Researcher: The target is a DUF4157 domain-containing protein from Vibrionaceae: MINEVSQWIEFTVAQYMPHARKCSELASHLKGYYPEEFLENSYFLVTNDIPKPQIISSDPFLNAFIEMDVDGITYKNLYFVKPHVANNLALHVHELVHVAQWSMLGAQGFITRYISEVGSLGYDKAPLELMAYEIDNKFQSGTEVFDILGIVKQRI

The starting nanobody, numbered sequentially along its chain, is: EVQLVESGGGLVQPGGSLRLSCAASGFTVSDNLMSWVRQAPGKGLEWIGRIRSDGSTLYNPSLESLVTISRDNSKNTLYLQMNSLRAEDTATYYCARVDFRKSGGYQSLTIYWGQGTTVTVSS

Backbone model:
């Protein structure tokens, strides 16, 4: 299953990357939160048809997650967002946390951990998702700028 | 209040058939993603299959030839038909409603479980 998911992700990223926009487009809004180099190597694509793997697991939480009609999802350094939330800066902050998690854990490390967390704890309690929600909530609070990559590195 | 009550479990001989029922209240079965899940003694949860609101079904490939999910909208009831039962099919069977929620960039996934009904396949 992990190899199957990894292969699908590699194919999907390769297929969609030529149509993606660079996250450096968000740099003026995210200055201080994410380094410019990080944003230059991160990508997003706005679409109503967010790709998800066609994989059947024995785990009911993973199968439920695959059925979920998400507004955003991150594969490696490319994330997809639906048009109706594409101008929501906090959603971009959220998905970029996942880009950082993918980068720090590596593809196999992230996939293994995400499947384990969702399978044992469910989506709502998965630590990788909670970290992203906690950071985007702090961003939305409108307080001082903070170093998101530093927080992800400390908590991952 | 969402409630799911499974029934129809019991003792059955190998090779036999059994139909489980899941009576739902507090929501409409045909408007929701519904699934069947089982747990054999001492084992983890095993997903059996699901039926979407549009009526399309998907099954665990290891069980696909043995099971059929259906519903009766007039009774707000979900069914699991099981055939050619084996000793390894002994388990507690749960029906479940899979509920997705989205609000302001927040996403939530909740599974509502029934109490379960026990099927024992034994000669």
């Amino acid at each position: 299953m992990i190899n199957e998911v990894s292969q699908w992700i590699e194919f999907t990223v390769a297929q969609y990357m030529p149509h993606a926009r660079k996250c450096s487009e968000l740099a003026s809004h995210l200055k201080g939160y994410y380094p410019e180099e990080f944003l230059e190597n991160s990508y997003f694509l706005v679409t109503n048809d967010i790709p998800k793997p066609q994989i059947i697991s024995s785990d009911p939480f993973l199968n439920a997650f695959i059925e979920m009609d998400v507004d955003g999802i991150t594969y490696k350094n490319l994330y997809f967002v639906k048009p109706h939330v594409a101008n929501n800066l906090a959603l971009h902050v959220h998905e970029l946390v996942h880009v950082a998690q993918w980068s720090m854990l590596g593809a196999q490390g992230f996939i293994t951990r995400y499947i384990s967390e969702v399978g044992s704890l469910g989506y709502d309690k998965a630590p990788l998702e909670l970290m992203a929600y906690e950071i985007d909530n702090k961003f939305q609070s409108g307080t001082e700028v903070f170093d998101i990559l530093g927080i992800v590195k400390q908590r991952i | 209040e969402v409630q799911l009550v499974e029934s129809g479990g019991g003792l059955v001989q190998p090779g036999g058939s059994l139909r489980l029922s899941c009576a739902a209240s507090g929501f409409t079965v045909s408007d929701n993603l519904m699934s069947w899940v089982r747990q054999a003694p001492g084992k983890g949860l095993e997903w059996i299959g699901r039926i979407r609101s549009d009526g399309s079904t998907l099954y665990n490939p290891s069980l696909e030839s043995l099971v059929t999910i259906s519903r009766d909208n007039s009774k707000n009831t979900l069914y699991l038909q099981m055939n050619s039962l084996r000793a390894e099919d002994t388990a507690t069977y749960y029906c479940a409603r899979v509920d997705f929620r989205k609000s302001g960039g927040y996403q939530s996934l909740t599974i509502y479980w029934g109490q379960g009904t026990t099927v024992t396949v034994s000669s």

Modeller: All structures and binding effects discussed here are computed predictions, not measurements.

Researcher: What does F100Y+R101G+Q107E do in the binder's CDR3 loop?

Modeller: It gives a large predicted loss. F100 lies against target E67 and M68, while tyrosine shifts toward target M68 and D69. E107 keeps glutamine's hydrogen bonds but brings a negative charge near target D71. Position 101 has no stable contact either way, though glycine could loosen the loop. The three effects cannot be separated.

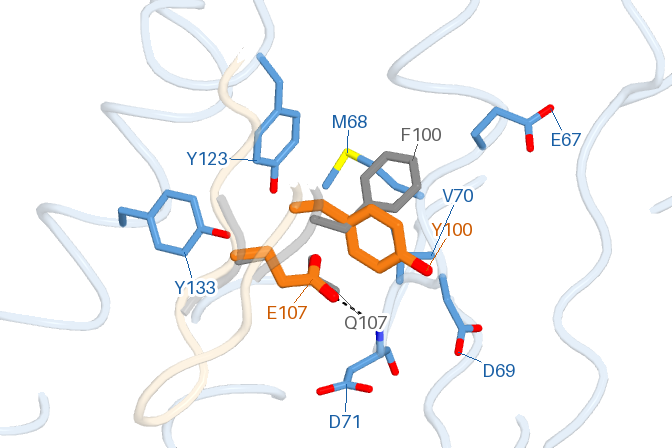
Q107E and F100Y near target E67, M68, D69 and D71, with old side chains gray, new ones orange and target residues blue. Only one of the repeated predictions is pictured each time, with dashes for its possible hydrogen bonds; a bond that most other predictions lack is treated as absent in the text.

Researcher: And F100K alone?

Modeller: The predicted loss is large. The variant cannot be placed reliably on the target, so its contacts are unknown. Lysine might seem suited to the acidic target E67, but the result suggests that the ring's packing matters more than an opposite charge.

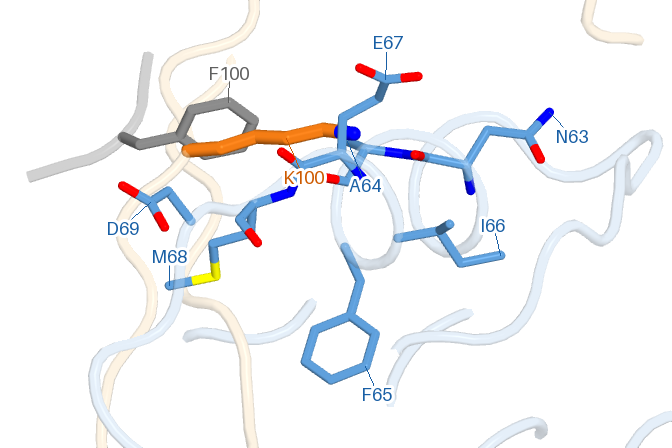
F100K laid onto the earlier design's pose, near target A64, E67 and M68.

Researcher: How does V98M+S108A+L109F fare, also in CDR3?

Modeller: It comes out as a predicted loss. M98 still touches target A64, but A108 lacks the hydroxyl that hydrogen-bonds to target D124. F109 reaches target F61 and G122 while giving up target M68 and a backbone hydrogen bond to D124. Losing both bonds may outweigh a new salt bridge from binder R101 to that same aspartate.

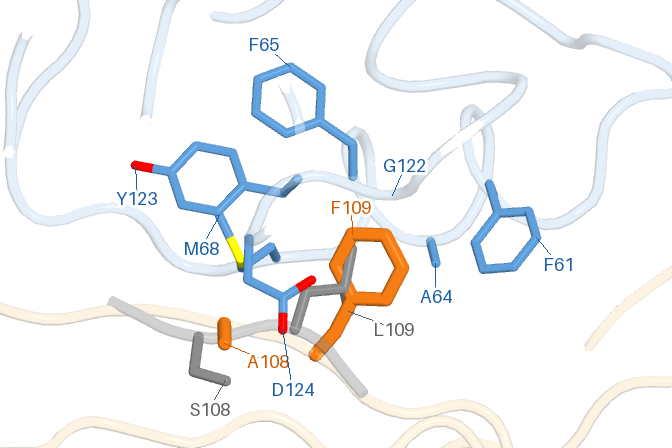
L109F and S108A beside target F61, F65, Y123 and D124.

Researcher: What about K102H+Q107A in the same loop?

Modeller: A large predicted loss follows, with no dependable placement. In the starting design, K102 forms salt bridges with target D69 and D71, and Q107 rests on target V70 and hydrogen-bonds to the backbone of D71. Mostly neutral histidine and short alanine would probably weaken that hold on the target's acidic loop.

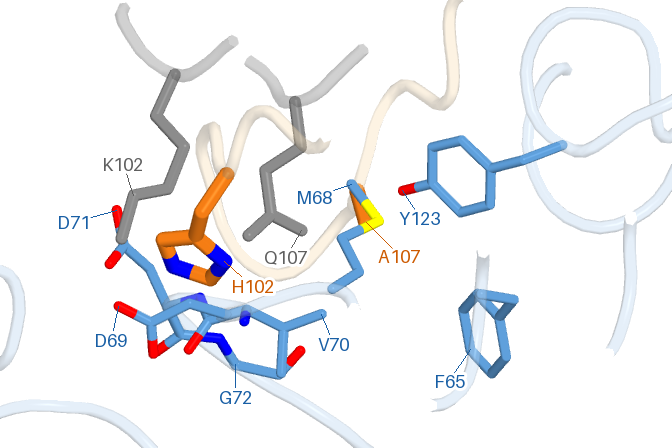
Q107A and K102H superimposed on the earlier pose, near target D69, V70 and D71.

Researcher: What happens with Y106R in CDR3?

Modeller: That is a predicted gain. Arginine preserves tyrosine's packing against target Y133 and adds a salt bridge to target D136, while binder Q107 picks up a hydrogen bond to target Y123. A long side chain with a positive tip plausibly suits an aromatic residue next to an acid. Y106R is carried forward in the best design so far.

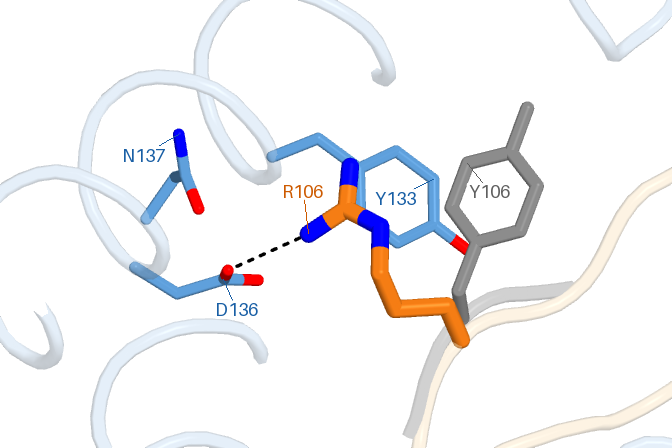
Y106R beside target Y133, D136 and N137.

Researcher: On that background, what does L33R+R52N+S108K do, with one edit in each CDR?

Modeller: It causes a large predicted loss, and the binding geometry becomes uncertain. Beforehand, L33 packs against target E67, R52 forms a salt bridge with it, and S108 only grazes target D124. Removing that bridge or crowding either site could be responsible.

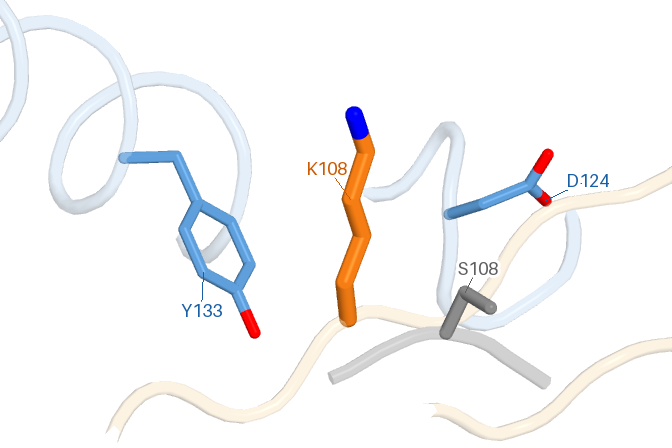
S108K near target D124 and Y133.

Researcher: And F100R+G104N+R106L, within CDR3?

Modeller: Here too the predicted loss is large, with no trustworthy pose. The edits remove the ring lying on target M68 and D69 and the charge paired with target D136. They also replace a glycine that skims target N88 and may help the loop turn. Any of these could contribute.

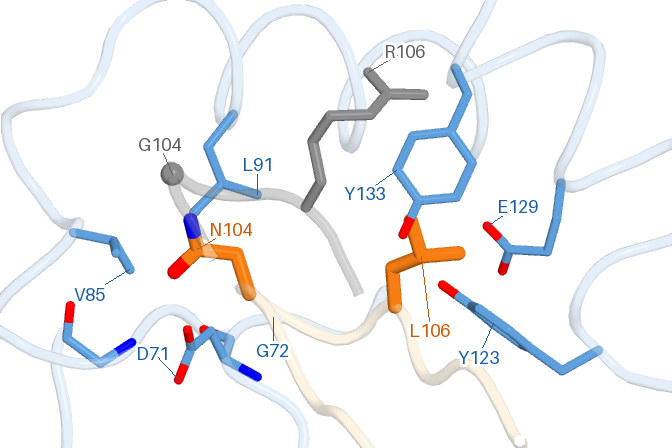
R106L and G104N laid onto the earlier pose, near target D71, K82 and Y133.

Researcher: What comes of V98I+Q107E+L109I in that loop?

Modeller: Together they bring a predicted gain, which the contacts do not readily explain. I109 keeps leucine's packing with target A64, F65, M68 and Y123, while I98 only brushes A64. E107 loses target V70 and the hydrogen bond to Y123, and sits near the like charge of target D71. Salt bridges from K102 to target D69 and from R106 to target D136 also disappear. However, F100 trades target D69 for A64 and E67, so the isoleucines may seat the loop better against that helix. All three edits join the best design so far.

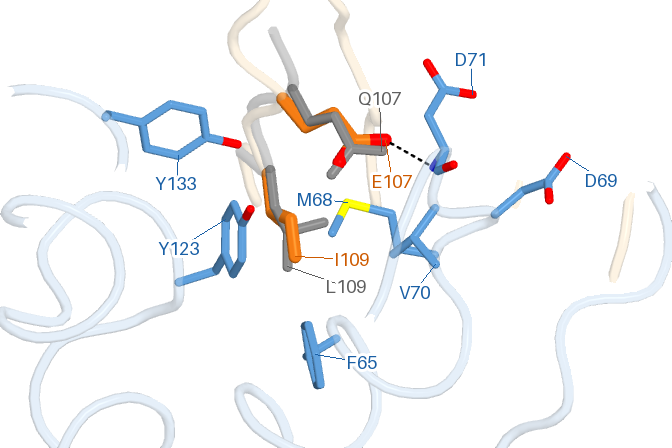
Q107E and L109I among target F65, M68, D71, Y123 and Y133.

Researcher: How does F100E compare with that design?

Modeller: It shows a large predicted loss. Phenylalanine covers target A64, E67 and M68, whereas glutamate touches target M68 and D69 and hydrogen-bonds to the latter's backbone. One new bond seems a poor exchange for a broad nonpolar face, especially with a negative charge added among acids.

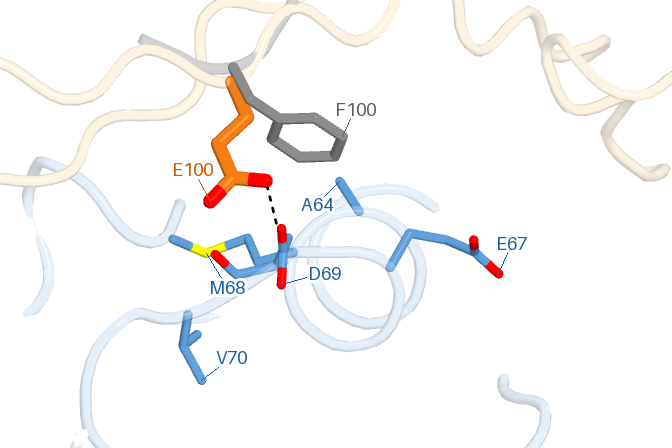
F100E near target A64, E67, M68 and D69.

Researcher: What about S108V by itself?

Modeller: The result is a predicted loss. Serine lightly touches target M68 and D124, valine only the latter, and binder K102 stops packing against target D71. With so little direct contact, the cause is unclear, but a branched nonpolar side chain may disturb the loop's shape.

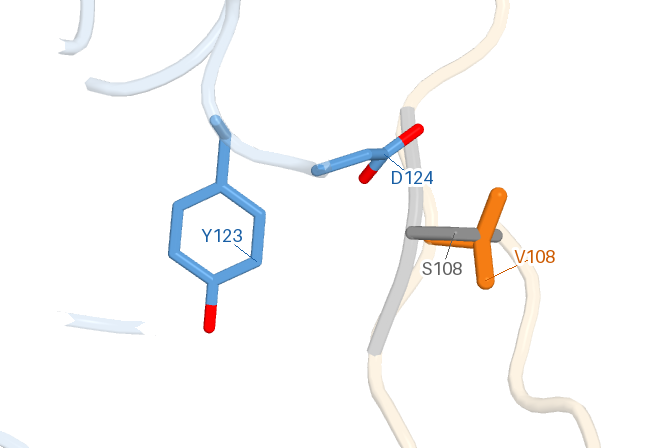
S108V beside target Y123 and D124.

Researcher: And F100R+E107Y+S108K?

Modeller: That combination suffers a large predicted loss and has no reliable placement. It removes F100's aromatic packing on the target helix, replaces the glutamate that bonds to the backbone of target D71, and lengthens residue 108. This agrees with the single edits at 100 and 108, but says little about tyrosine at 107.

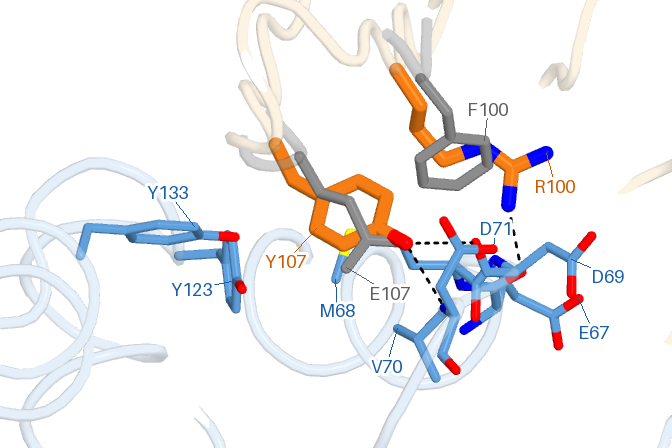
E107Y and F100R near target E67, M68, D71 and Y133.

Researcher: What does R50Y+R106F+S108R do across CDR2 and CDR3?

Modeller: A large loss is predicted, and the new contacts cannot be assigned. R50 normally lies against target E67 and forms a salt bridge that tyrosine cannot make. That is one plausible cost, alongside altered packing of residue 106 on target Y133 and extra bulk at binder position 108.

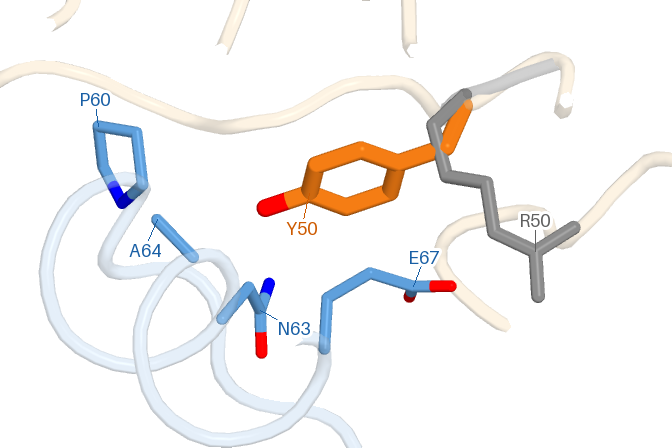
R50Y superimposed on the earlier pose, near target P60, N63, A64 and E67.

Researcher: How about I98L+E107D in CDR3?

Modeller: The pair yields a predicted loss. L98 packs more fully on target A64. D107 touches target M68 and Y123 but lacks glutamate's hydrogen bond to the backbone of target D71. Aspartate has the same charge and is one carbon shorter, so reach may matter, though neither edit is isolated.

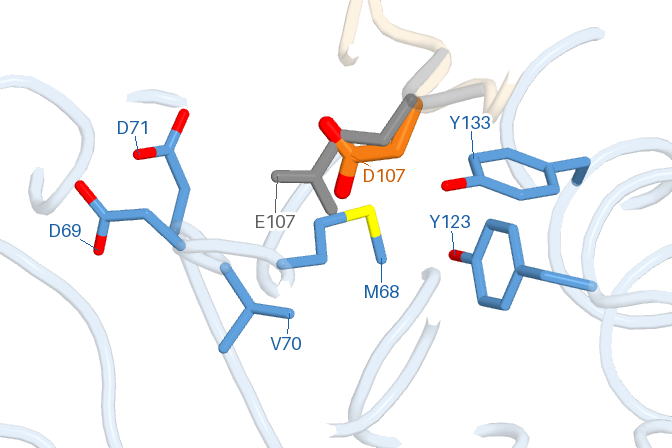
E107D among target M68, D71, Y123 and Y133.

Researcher: What follows from R52H+S108R, in CDR2 and CDR3?

Modeller: A large predicted loss, with the pose left unresolved. Histidine is unlikely to sustain R52's salt bridge to target E67. Arginine at 108 could in principle pair with target D124, but may be too large for serine's place.

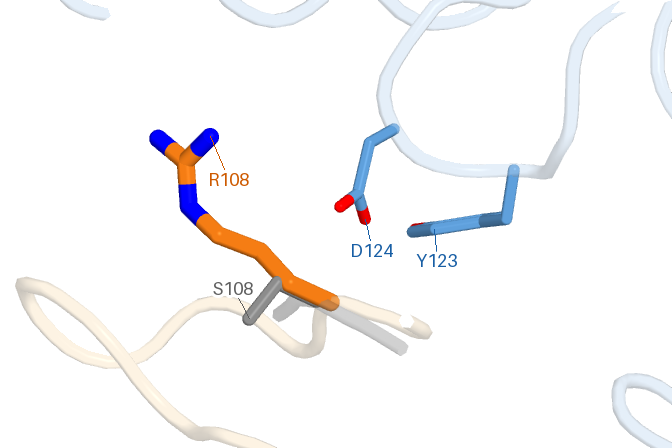
S108R near target Y123 and D124.

Researcher: And the adjacent CDR3 edits G105W+R106F+E107K?

Modeller: They amount to a predicted loss. Where glycine hardly meets target Y133, W105 packs against target A90, L91, Y133 and D136. F106 stays on target Y133, and K107 forms a salt bridge with target D71, moving its hydrogen bond from that residue's backbone to the backbone of target D69. Binder K102 loses its packing on D71, so the two lysines may compete. Added contacts alone do not ensure better predicted binding.

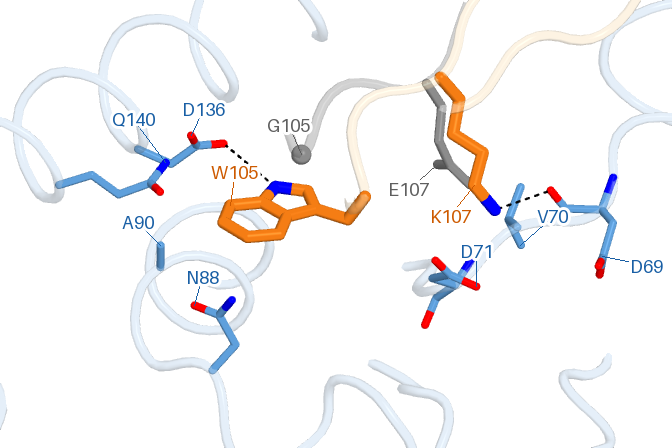
E107K and G105W near target D69, D71, A90 and D136.

Researcher: What does I98V+R106Y+I109L do?

Modeller: It leads to a large predicted loss. These reversions leave Q107E as the only change from the start. Residues 106 and 109 keep the same partners and V98 packs on target A64, but F100 slips from A64 toward target D69. This supports the idea that neighboring residues position the ring, and suggests that E107 alone does not account for the earlier gains.

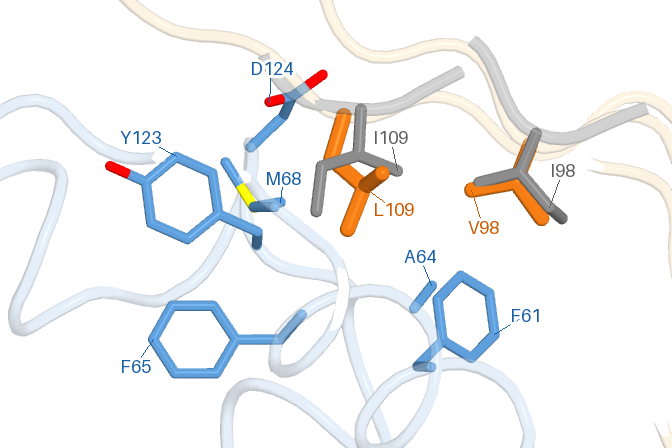
I109L and I98V beside target A64, F65, M68 and Y123.

Researcher: What about D99E+I111F, toward the two ends of CDR3?

Modeller: This trial produces a predicted gain. I111 touches only target F61, whereas F111 spans target P60, F61 and A64. In the binder's framework, L45 adds contact with target F61, and W113 moves there from target P60. Residue 99 has no stable contact before or after. A better-filled hydrophobic patch is the likely reason, though an indirect effect of E99 remains possible. Both edits are kept in the best design so far.

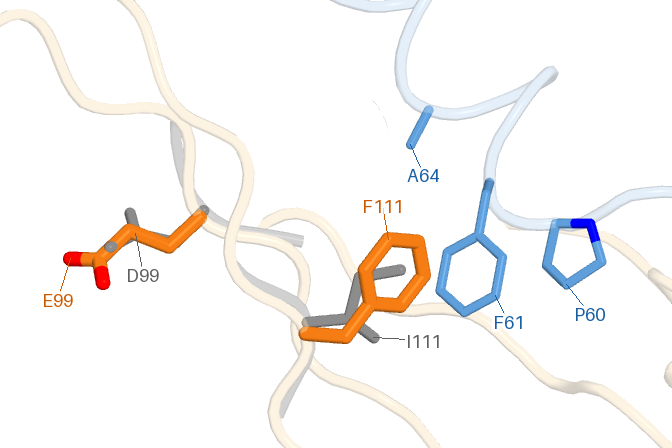
I111F and D99E with target P60, F61 and A64.

Researcher: And Y59V in the binder's CDR2?

Modeller: Predicted binding is essentially unchanged. Both side chains only graze target I56, suggesting that the ring contributes little. Binder R106 loses a hydrogen bond to the backbone of target D124 without evident cost. The edit is not carried forward.

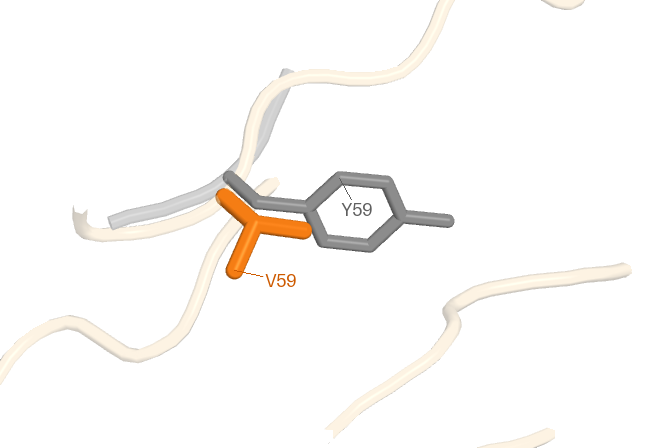
Y59V, with no target residue close enough to be drawn.

Researcher: Which design is best overall?

Modeller: The one carrying V98I+D99E+Y106R+Q107E+L109I+I111F, a large predicted gain over the start with a confidently modelled interface: EVQLVESGGGLVQPGGSLRLSCAASGFTVSDNLMSWVRQAPGKGLEWIGRIRSDGSTLYNPSLESLVTISRDNSKNTLYLQMNSLRAEDTATYYCARIEFRKSGGRESITFYWGQGTTVTVSS

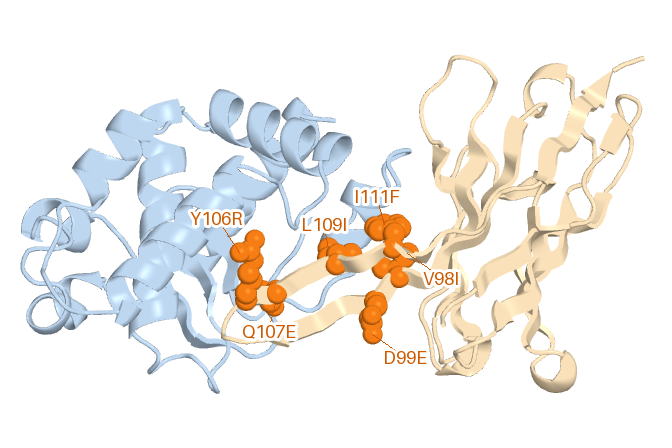
The final complex, with the target pale blue, the binder pale orange and side chains that differ from the start as orange spheres.

Researcher: What does this target want from a binder?

Modeller: The predictions favor nonpolar coverage of target P60, F61, A64, F65 and M68. The binder supplies it through phenylalanines at 100 and 111 and isoleucine at 109, accompanied by I98. Its framework residues V37, L45, W47 and W113 extend that surface, although no trial varies them.

Around this core, the favored designs keep R50 and R52 paired with target E67, and K102 with target D71. Arginine is preferred to tyrosine at binder position 106, beside target Y133. At binder position 107, glutamate or glutamine can reach the backbone of target D71, while 108 does best as a small serine.

The predictions argue against a charge of either sign at binder position 100 and against bulk at 108. They also discourage removing the arginines around target E67, though that evidence comes only from combined edits. Acidic as this site is, extra positive charge appears useful only where it preserves the existing packing.